# Fitting a nanobody to a charged and aromatic site on a DUF5063 protein

A surface that mixes charged and aromatic side chains sets a binder two chemical tasks. Charged groups need partners to replace the water they lose on burial, while rings need closely fitting nonpolar neighbours. Our target, a DUF5063 domain-containing protein from an unclassified Hymenobacter, presents such a surface across its helices and loops. All structures and binding outcomes here are computed predictions, untested by experiment.

Target sequence: MKYVPLVEMLGSESFQRFTTLSRHYCLLIESKEPVVPEAFLKQMQQVLLDLYSAALKLEWIDLQTNVEPEVPKTNLPLILRVIEGKLAAYRYYWSVFDPVSMDDIEPSCGDLHDDLGDIYKELKYSLLVFDLQTADSQENAAWQFKNDFVSHWSDHCINALRALHFFIQKVEN

Starting nanobody sequence: DVQLQASGGGSVQAGGSLRLSCVASQNIVNARDLGWYRQVPGSQRERVALISKAGKIYAGSVEGRFTISRDNAKNSIYLQMNNLKPEDSAVYYCRASLSGKYWGQGTQVTVSS

Modelled complex:
């Protein structure tokens, strides 16, 4: 496994861009300001494209700390209600479970609200850890951002982007 | 939600071995990471071993002596602990990162000199 030093990662433009975009994403989800659902579709499309691009540049660090900080858990049911209020009926879409398995031909129902909520939950956790501002917390968060992207929310992000693409086309045509 | 049942702790002489087991109530195939942690009274809980897509990660103090593994068919996570030292004495907790972070109840390991 190829690793970069933590100090190099924290000071890199790519990491700082990733954290800036992550905060922006979380703030857009959290906002209670009224938004037209169609405008929010476009906001989510742009921020998720930028976030995915930034996340691809994340590097692995050699996790030295064995300390695991505690931070508040996300109230996911509340966040999902906020997302529903912003997007209303722009929610369900068709996909397949494993899109590169040629034997996987059964459609499955994707959920854009779940995709956005899962991305929010994982990013928010690591941002809260990062903002504890200790060396151990920043190391944990830097590692966790990469791990959560490659292991889970990268799929949600791509699925959400596909759904957003088709929802926006339907609205504009 | 997800429940994790840890077992396999006990008392052992220095130089001995123990194998910890942790059984999950849900499928662990798609876990983001799986780990073992330990805590002594009055101290912060510490990561001992982790399985992720980055591979297996060990605390420096246990590297070469401990091995983390998983058995997806049995929804189980294991920690093989060899050449145990008194400083390995702690309550050991398994953790699974699935939809959230879920912890086992802990199993006591006591190593006498």
């Amino acid at each position: 496994m190829k690793y970069v030093p933590l100090v190099e990662m924290l000071g890199s433009e790519s990491f700082q861009r990733f954290t800036t975009l992550s905060r922006h994403y979380c703030l857009l989800i959290e906002s209670k300001e009224p938004v037209v659902p169609e405008a929010f579709l476009k906001q989510m499309q742009q921020v998720l494209l930028d976030l995915y691009s930034a996340a691809l540049k994340l590097e692995w660090i050699d996790l030295q700390t064995n300390v695991e900080p505690e931070v508040p858990k996300t109230n996911l049911p509340l966040i999902l209600r906020v997302i529903e209020g912003k997007l209303a009926a722009y929610r369900y879409y068709w996909s397949v479970f494993d899109p590169v398995s040629m034997d996987d031909i059964e459609p499955s129902c994707g959920d854009l609200h779940d995709d956005l909520g899962d991305i929010y939950k994982e990013l928010k956790y690591s941002l809260l850890v990062f903002d504890l501002q200790t060396a151990d917390s920043q190391e944990n968060a830097a590692w966790q951002f990469k791990n959560d992207f490659v292991s889970h929310w990268s799929d949600h992000c791509i699925n959400a982007l596909r759904a957003l693409h088709f929802f926006i086309q339907k609205v504009e045509n | 939600d997800v429940q994790l049942q840890a077992s396999g702790g006990g008392s052992v002489q220095a130089g001995g071995s123990l194998r910890l087991s942790c059984v999950a109530s849900q499928n662990i195939v798609n876990a983001r990471d799986l780990g073992w942690y330990r805590q002594v009274p009055g101290s912060q809980r510490e990561r001992v071993a982790l399985i992720s897509k980055a591979g297996k990660i060990y605390a420096g103090s246990v590297e070469g002596r401990f091995t983390i593994s998983r058995d997806n068919a049995k929804n189980s996570i294991y920690l093989q602990m060899n050449n145990l030292k008194p400083e390995d004495s702690a309550v050991y907790y398994c953790r699974a990162s699935l939809s959230g972070k879920y912890w086992g109840q802990g199993t006591q390991v006591t190593v006498s000199s």

Numbering runs sequentially along each chain and follows no antibody scheme. Each mutant is made from the best design so far and compared with it.

## R95H

R95H in the binder is expected to lower affinity for the target. In the starting design, R95 of CDR3 forms a salt bridge with target E68. Histidine is shorter and mostly neutral, so it probably cannot keep that pairing, although the mutant has no reliable pose to confirm this. We keep R95.

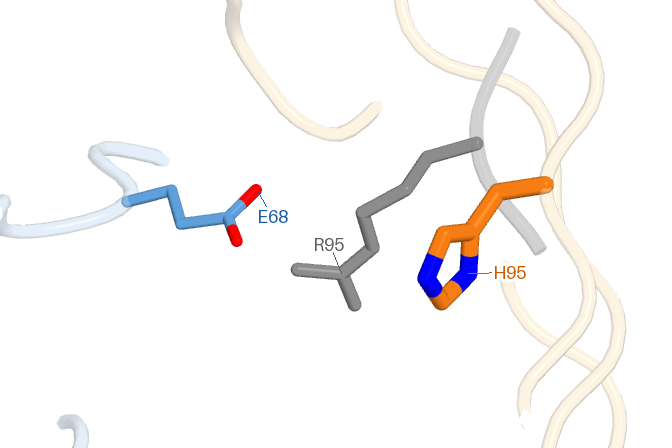
R95H beside target E68, with the old side chain gray, the new one orange and the target blue. Throughout, dashed lines are the polar contacts of just the one model drawn; the text counts only contacts that most of the models share.

## G100I

The G100I mutant's affinity is estimated to be far lower than that of the starting design. Binder G100, in CDR3, only grazes target K121, and the mutant cannot be placed with confidence. A branched, nonpolar side chain may strain the loop or sit poorly beside the lysine's charge. Glycine stays.

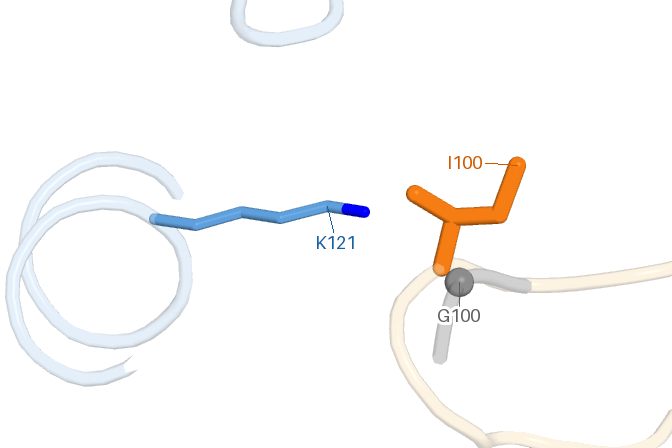
G100I laid onto the earlier design's pose, near target K121.

## S52K

For binding, S52K is predicted to be very harmful. The small S52 of CDR2 rests against target W143. The lysine's contacts are uncertain, but a long, charged chain plausibly crowds the ring. The edit is dropped.

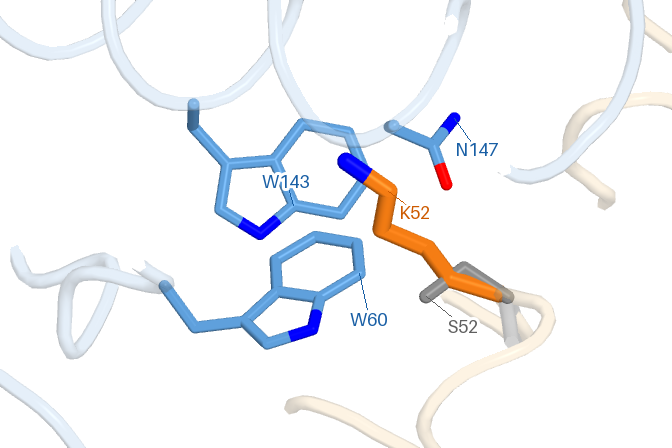
S52K superimposed on the earlier design's pose, with target W60, W143 and N147.

## L50Y

The modelled interface with L50Y is likely much worse than that of the starting design. L50, also in CDR2, lies against the same target W143. No dependable pose emerges with tyrosine, whose rigid ring may not fit where leucine does. Leucine remains.

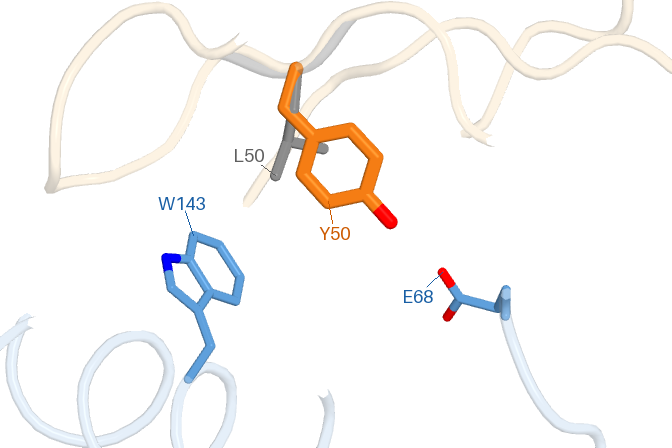
L50Y laid onto the earlier design's pose, with target E68 and W143.

## S52Q

Against the starting design, S52Q is predicted to bind far more weakly. Serine's contact with target W143 again gives way to an uncertain pose. Glutamine is neutral yet fails as lysine does, which suggests that size is the shared problem. We retain S52.

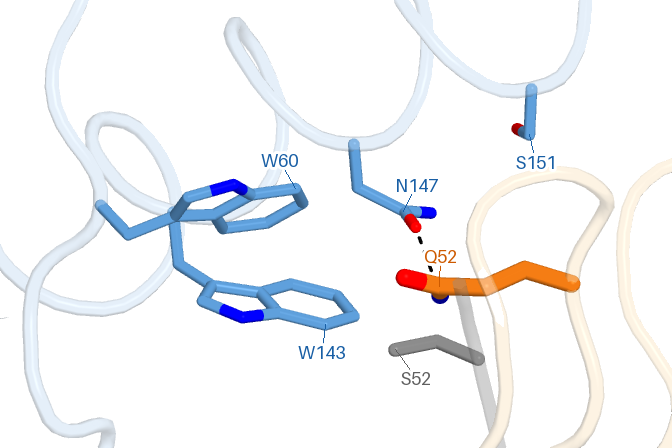
S52Q among target W60, W143, N147 and S151.

## A54G

With A54G, predicted affinity improves. A54 in CDR2 touches target W60, whereas glycine makes a backbone hydrogen bond to target Y3. Elsewhere, binder D33 gains contact with target W143, and binder K53 loses its hydrogen bond to the backbone of target V150. Removing the methyl group may let the loop settle differently. This mutant becomes the best design so far.

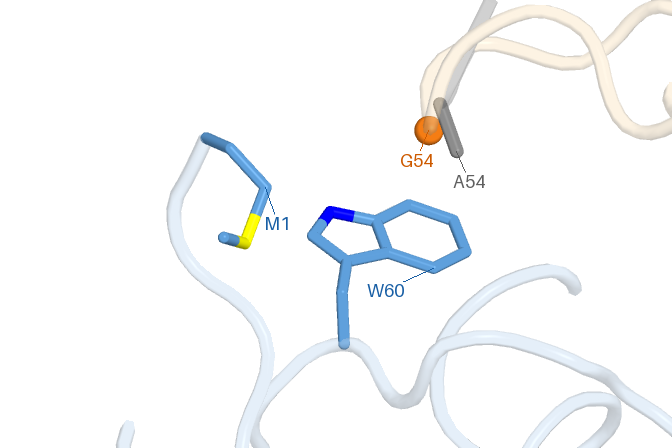
A54G with target M1 and W60.

## L50F

L50F is expected to lower affinity sharply. Binder L50 nestles against target W143, but phenylalanine yields no trustworthy pose. Since it lacks tyrosine's hydroxyl, the two failures point toward the bulk or shape of the ring. The edit is discarded.

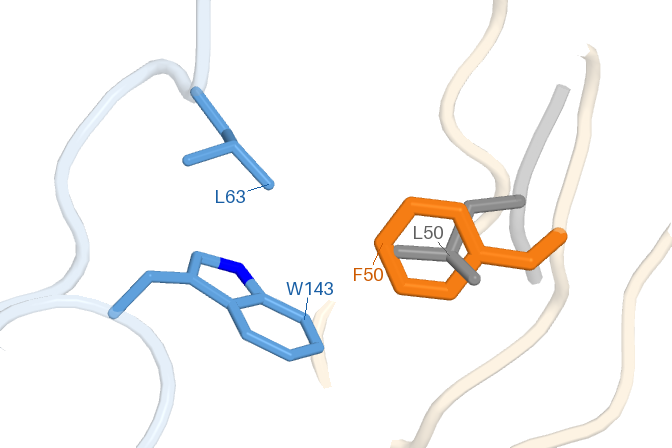
L50F beside target L63 and W143.

## R95N

The R95N mutant's affinity is estimated to be far below that of the best design so far. Its pose is unresolved, but asparagine offers neither the reach nor the charge that binder R95 uses to pair with target E68. Polarity alone seems insufficient, and arginine stays.

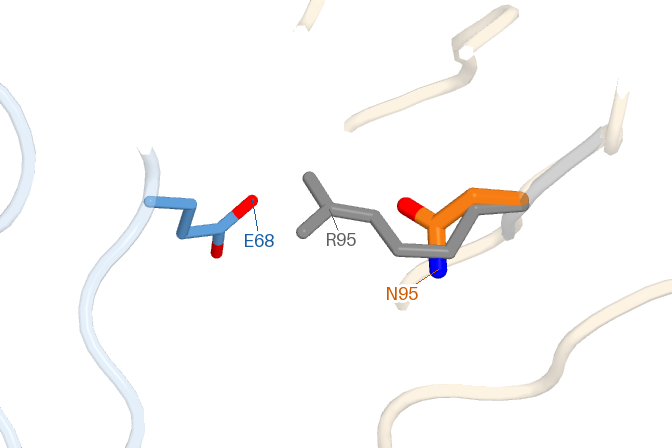
R95N superimposed on the earlier design's pose, near target E68.

## D33Y

For binding, D33Y is predicted to be beneficial. D33 in CDR1 touches target W143 and hydrogen-bonds to target N147. Tyrosine keeps the W143 contact and hydrogen-bonds to target E68 instead. It probably offers the tryptophan more nonpolar surface, while removing a negative charge from an acidic neighbourhood. D33Y is carried forward with A54G.

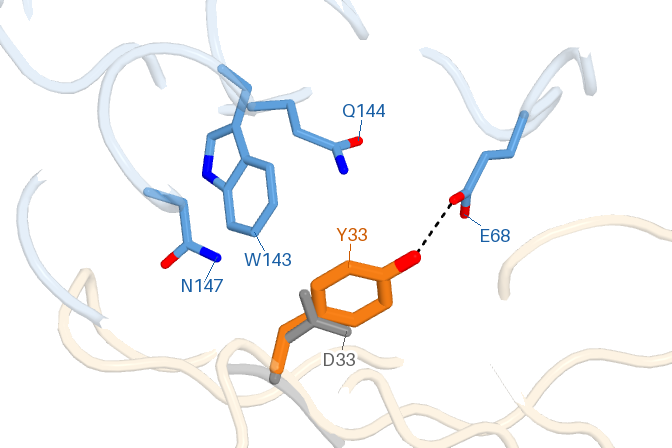
D33Y among target E68, W143, Q144 and N147.

## G100D

The modelled interface with G100D is likely better than that of the best design so far. Where the binder's glycine scarcely reaches target K121, aspartate forms a salt bridge with it. The position can therefore hold a side chain, and isoleucine's failure more likely reflects its shape or nonpolar character. G100D joins D33Y+A54G.

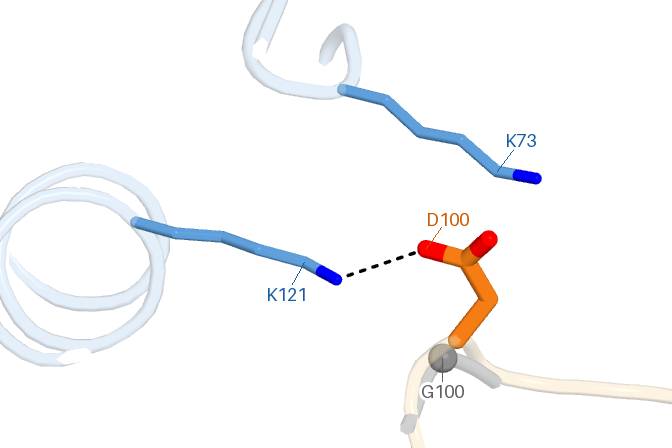
G100D with target K73 and K121.

## L50P

Against the best design so far, L50P is predicted to bind much more weakly. No credible pose shows what replaces leucine's contact with target W143. Proline has less reach and lacks a backbone NH, so it may both lose that packing and distort the binder's strand. L50 is retained.

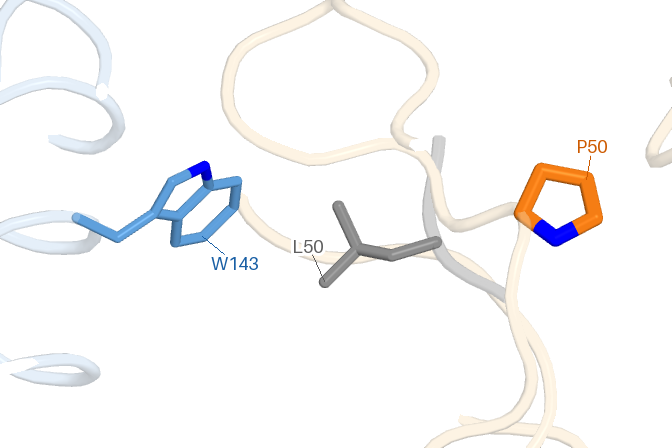
L50P laid onto the earlier design's pose, beside target W143.

## R95Y

With R95Y, predicted affinity worsens greatly. By now, binder R95 forms salt bridges with target E68 and E70. Tyrosine is large but neutral, and its placement is uncertain. Taken with histidine and asparagine, it suggests that these glutamates call for a positive charge on a long side chain. We keep arginine.

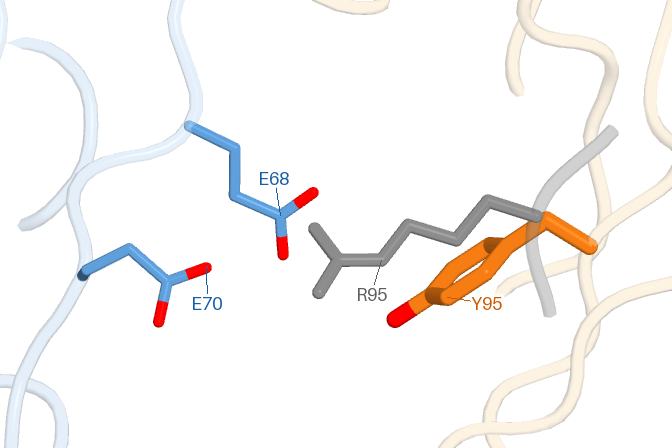
R95Y near target E68 and E70.

## Y33R

Y33R in the binder is expected to lower affinity. Arginine still touches target W143, turns the hydrogen bond with E68 into a salt bridge, and hydrogen-bonds to target Q144. Binder S52 also gains a hydrogen bond to target N147.

However, target E70 loses its salt bridge with binder R95 and its hydrogen bond with binder W103, and binder K101 leaves target Y125. The new arginine may compete with R95 or be costly to strip of water. An added salt bridge need not be a net gain, and Y33 stays.

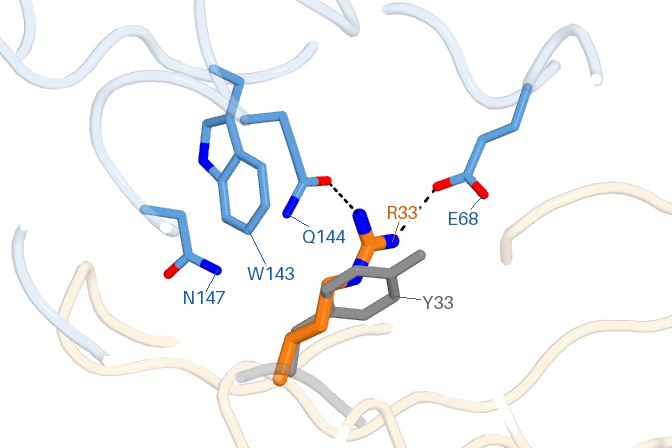
Y33R among target E68, W143, Q144 and N147.

## Y33I

The Y33I mutant's affinity is estimated to be close to that of the best design so far. Isoleucine keeps the contact with target W143 but gives up the hydrogen bond to E68, suggesting that uncharged packing matters most here. The contacts with target E70 and Y125 that Y33R loses disappear here too, so those losses alone cannot explain arginine's result. With no gain predicted, we retain tyrosine.

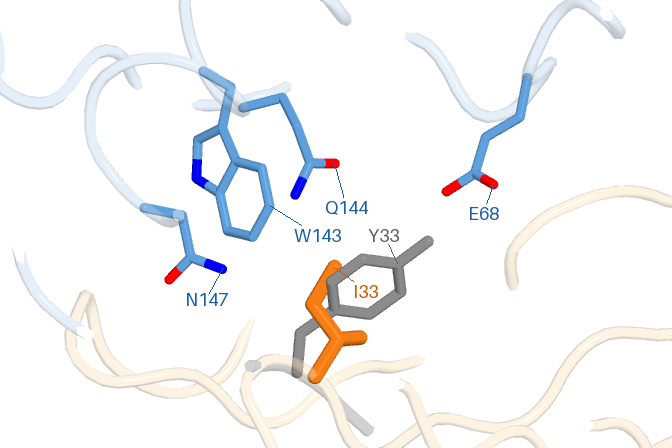
Y33I with target E68, W143, Q144 and N147.

## D100Q

For binding, D100Q is predicted to be harmful. The binder trades its salt bridge with target K121 for a hydrogen bond to target K73. A neutral amide apparently complements these lysines less well than a carboxylate does, so D100 remains.

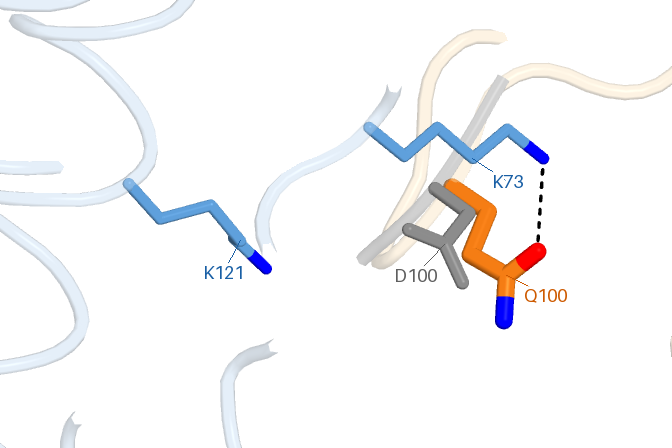
D100Q with target K73 and K121.

## D33Y+A54G+G100D and what the target wants

The best design overall is D33Y+A54G+G100D. Its interface is modelled with confidence, and it is predicted to bind far better than the starting nanobody.

Final sequence: DVQLQASGGGSVQAGGSLRLSCVASQNIVNARYLGWYRQVPGSQRERVALISKGGKIYAGSVEGRFTISRDNAKNSIYLQMNNLKPEDSAVYYCRASLSDKYWGQGTQVTVSS

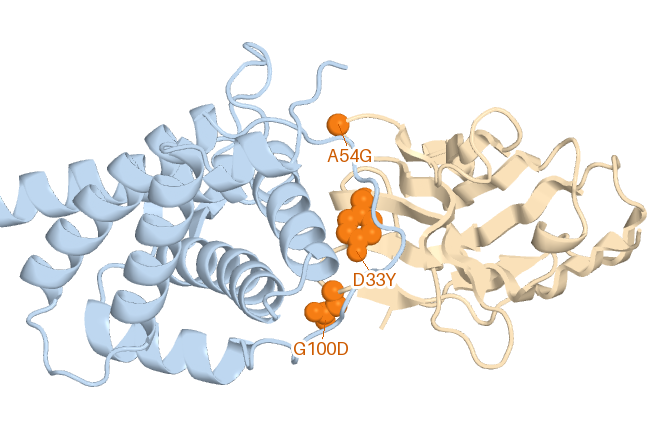
The final complex, with the target pale blue, the binder pale orange and the side chains changed by D33Y+A54G+G100D as orange spheres.

Around target W143, the predictions favor snug, uncharged packing: leucine at binder position 50, a small serine at 52, and tyrosine or isoleucine at 33. Nearby, they prefer glycine to alanine at 54. They also favor complementary charges in CDR3, with R95 facing target E68 and E70, and D100 facing target K121.

Other modelled contacts are untested by edits. Binder R32 pairs with target E122 and D148, binder I57 lies against target L63 and W143, and the framework residues Y37 and R47 engage the target loop that carries E68.

In the binder, the predictions argue against aromatic rings or proline at 50, long side chains at 52, loss of the positive charge at 95, isoleucine or glutamine in place of D100, and aspartate or arginine at 33.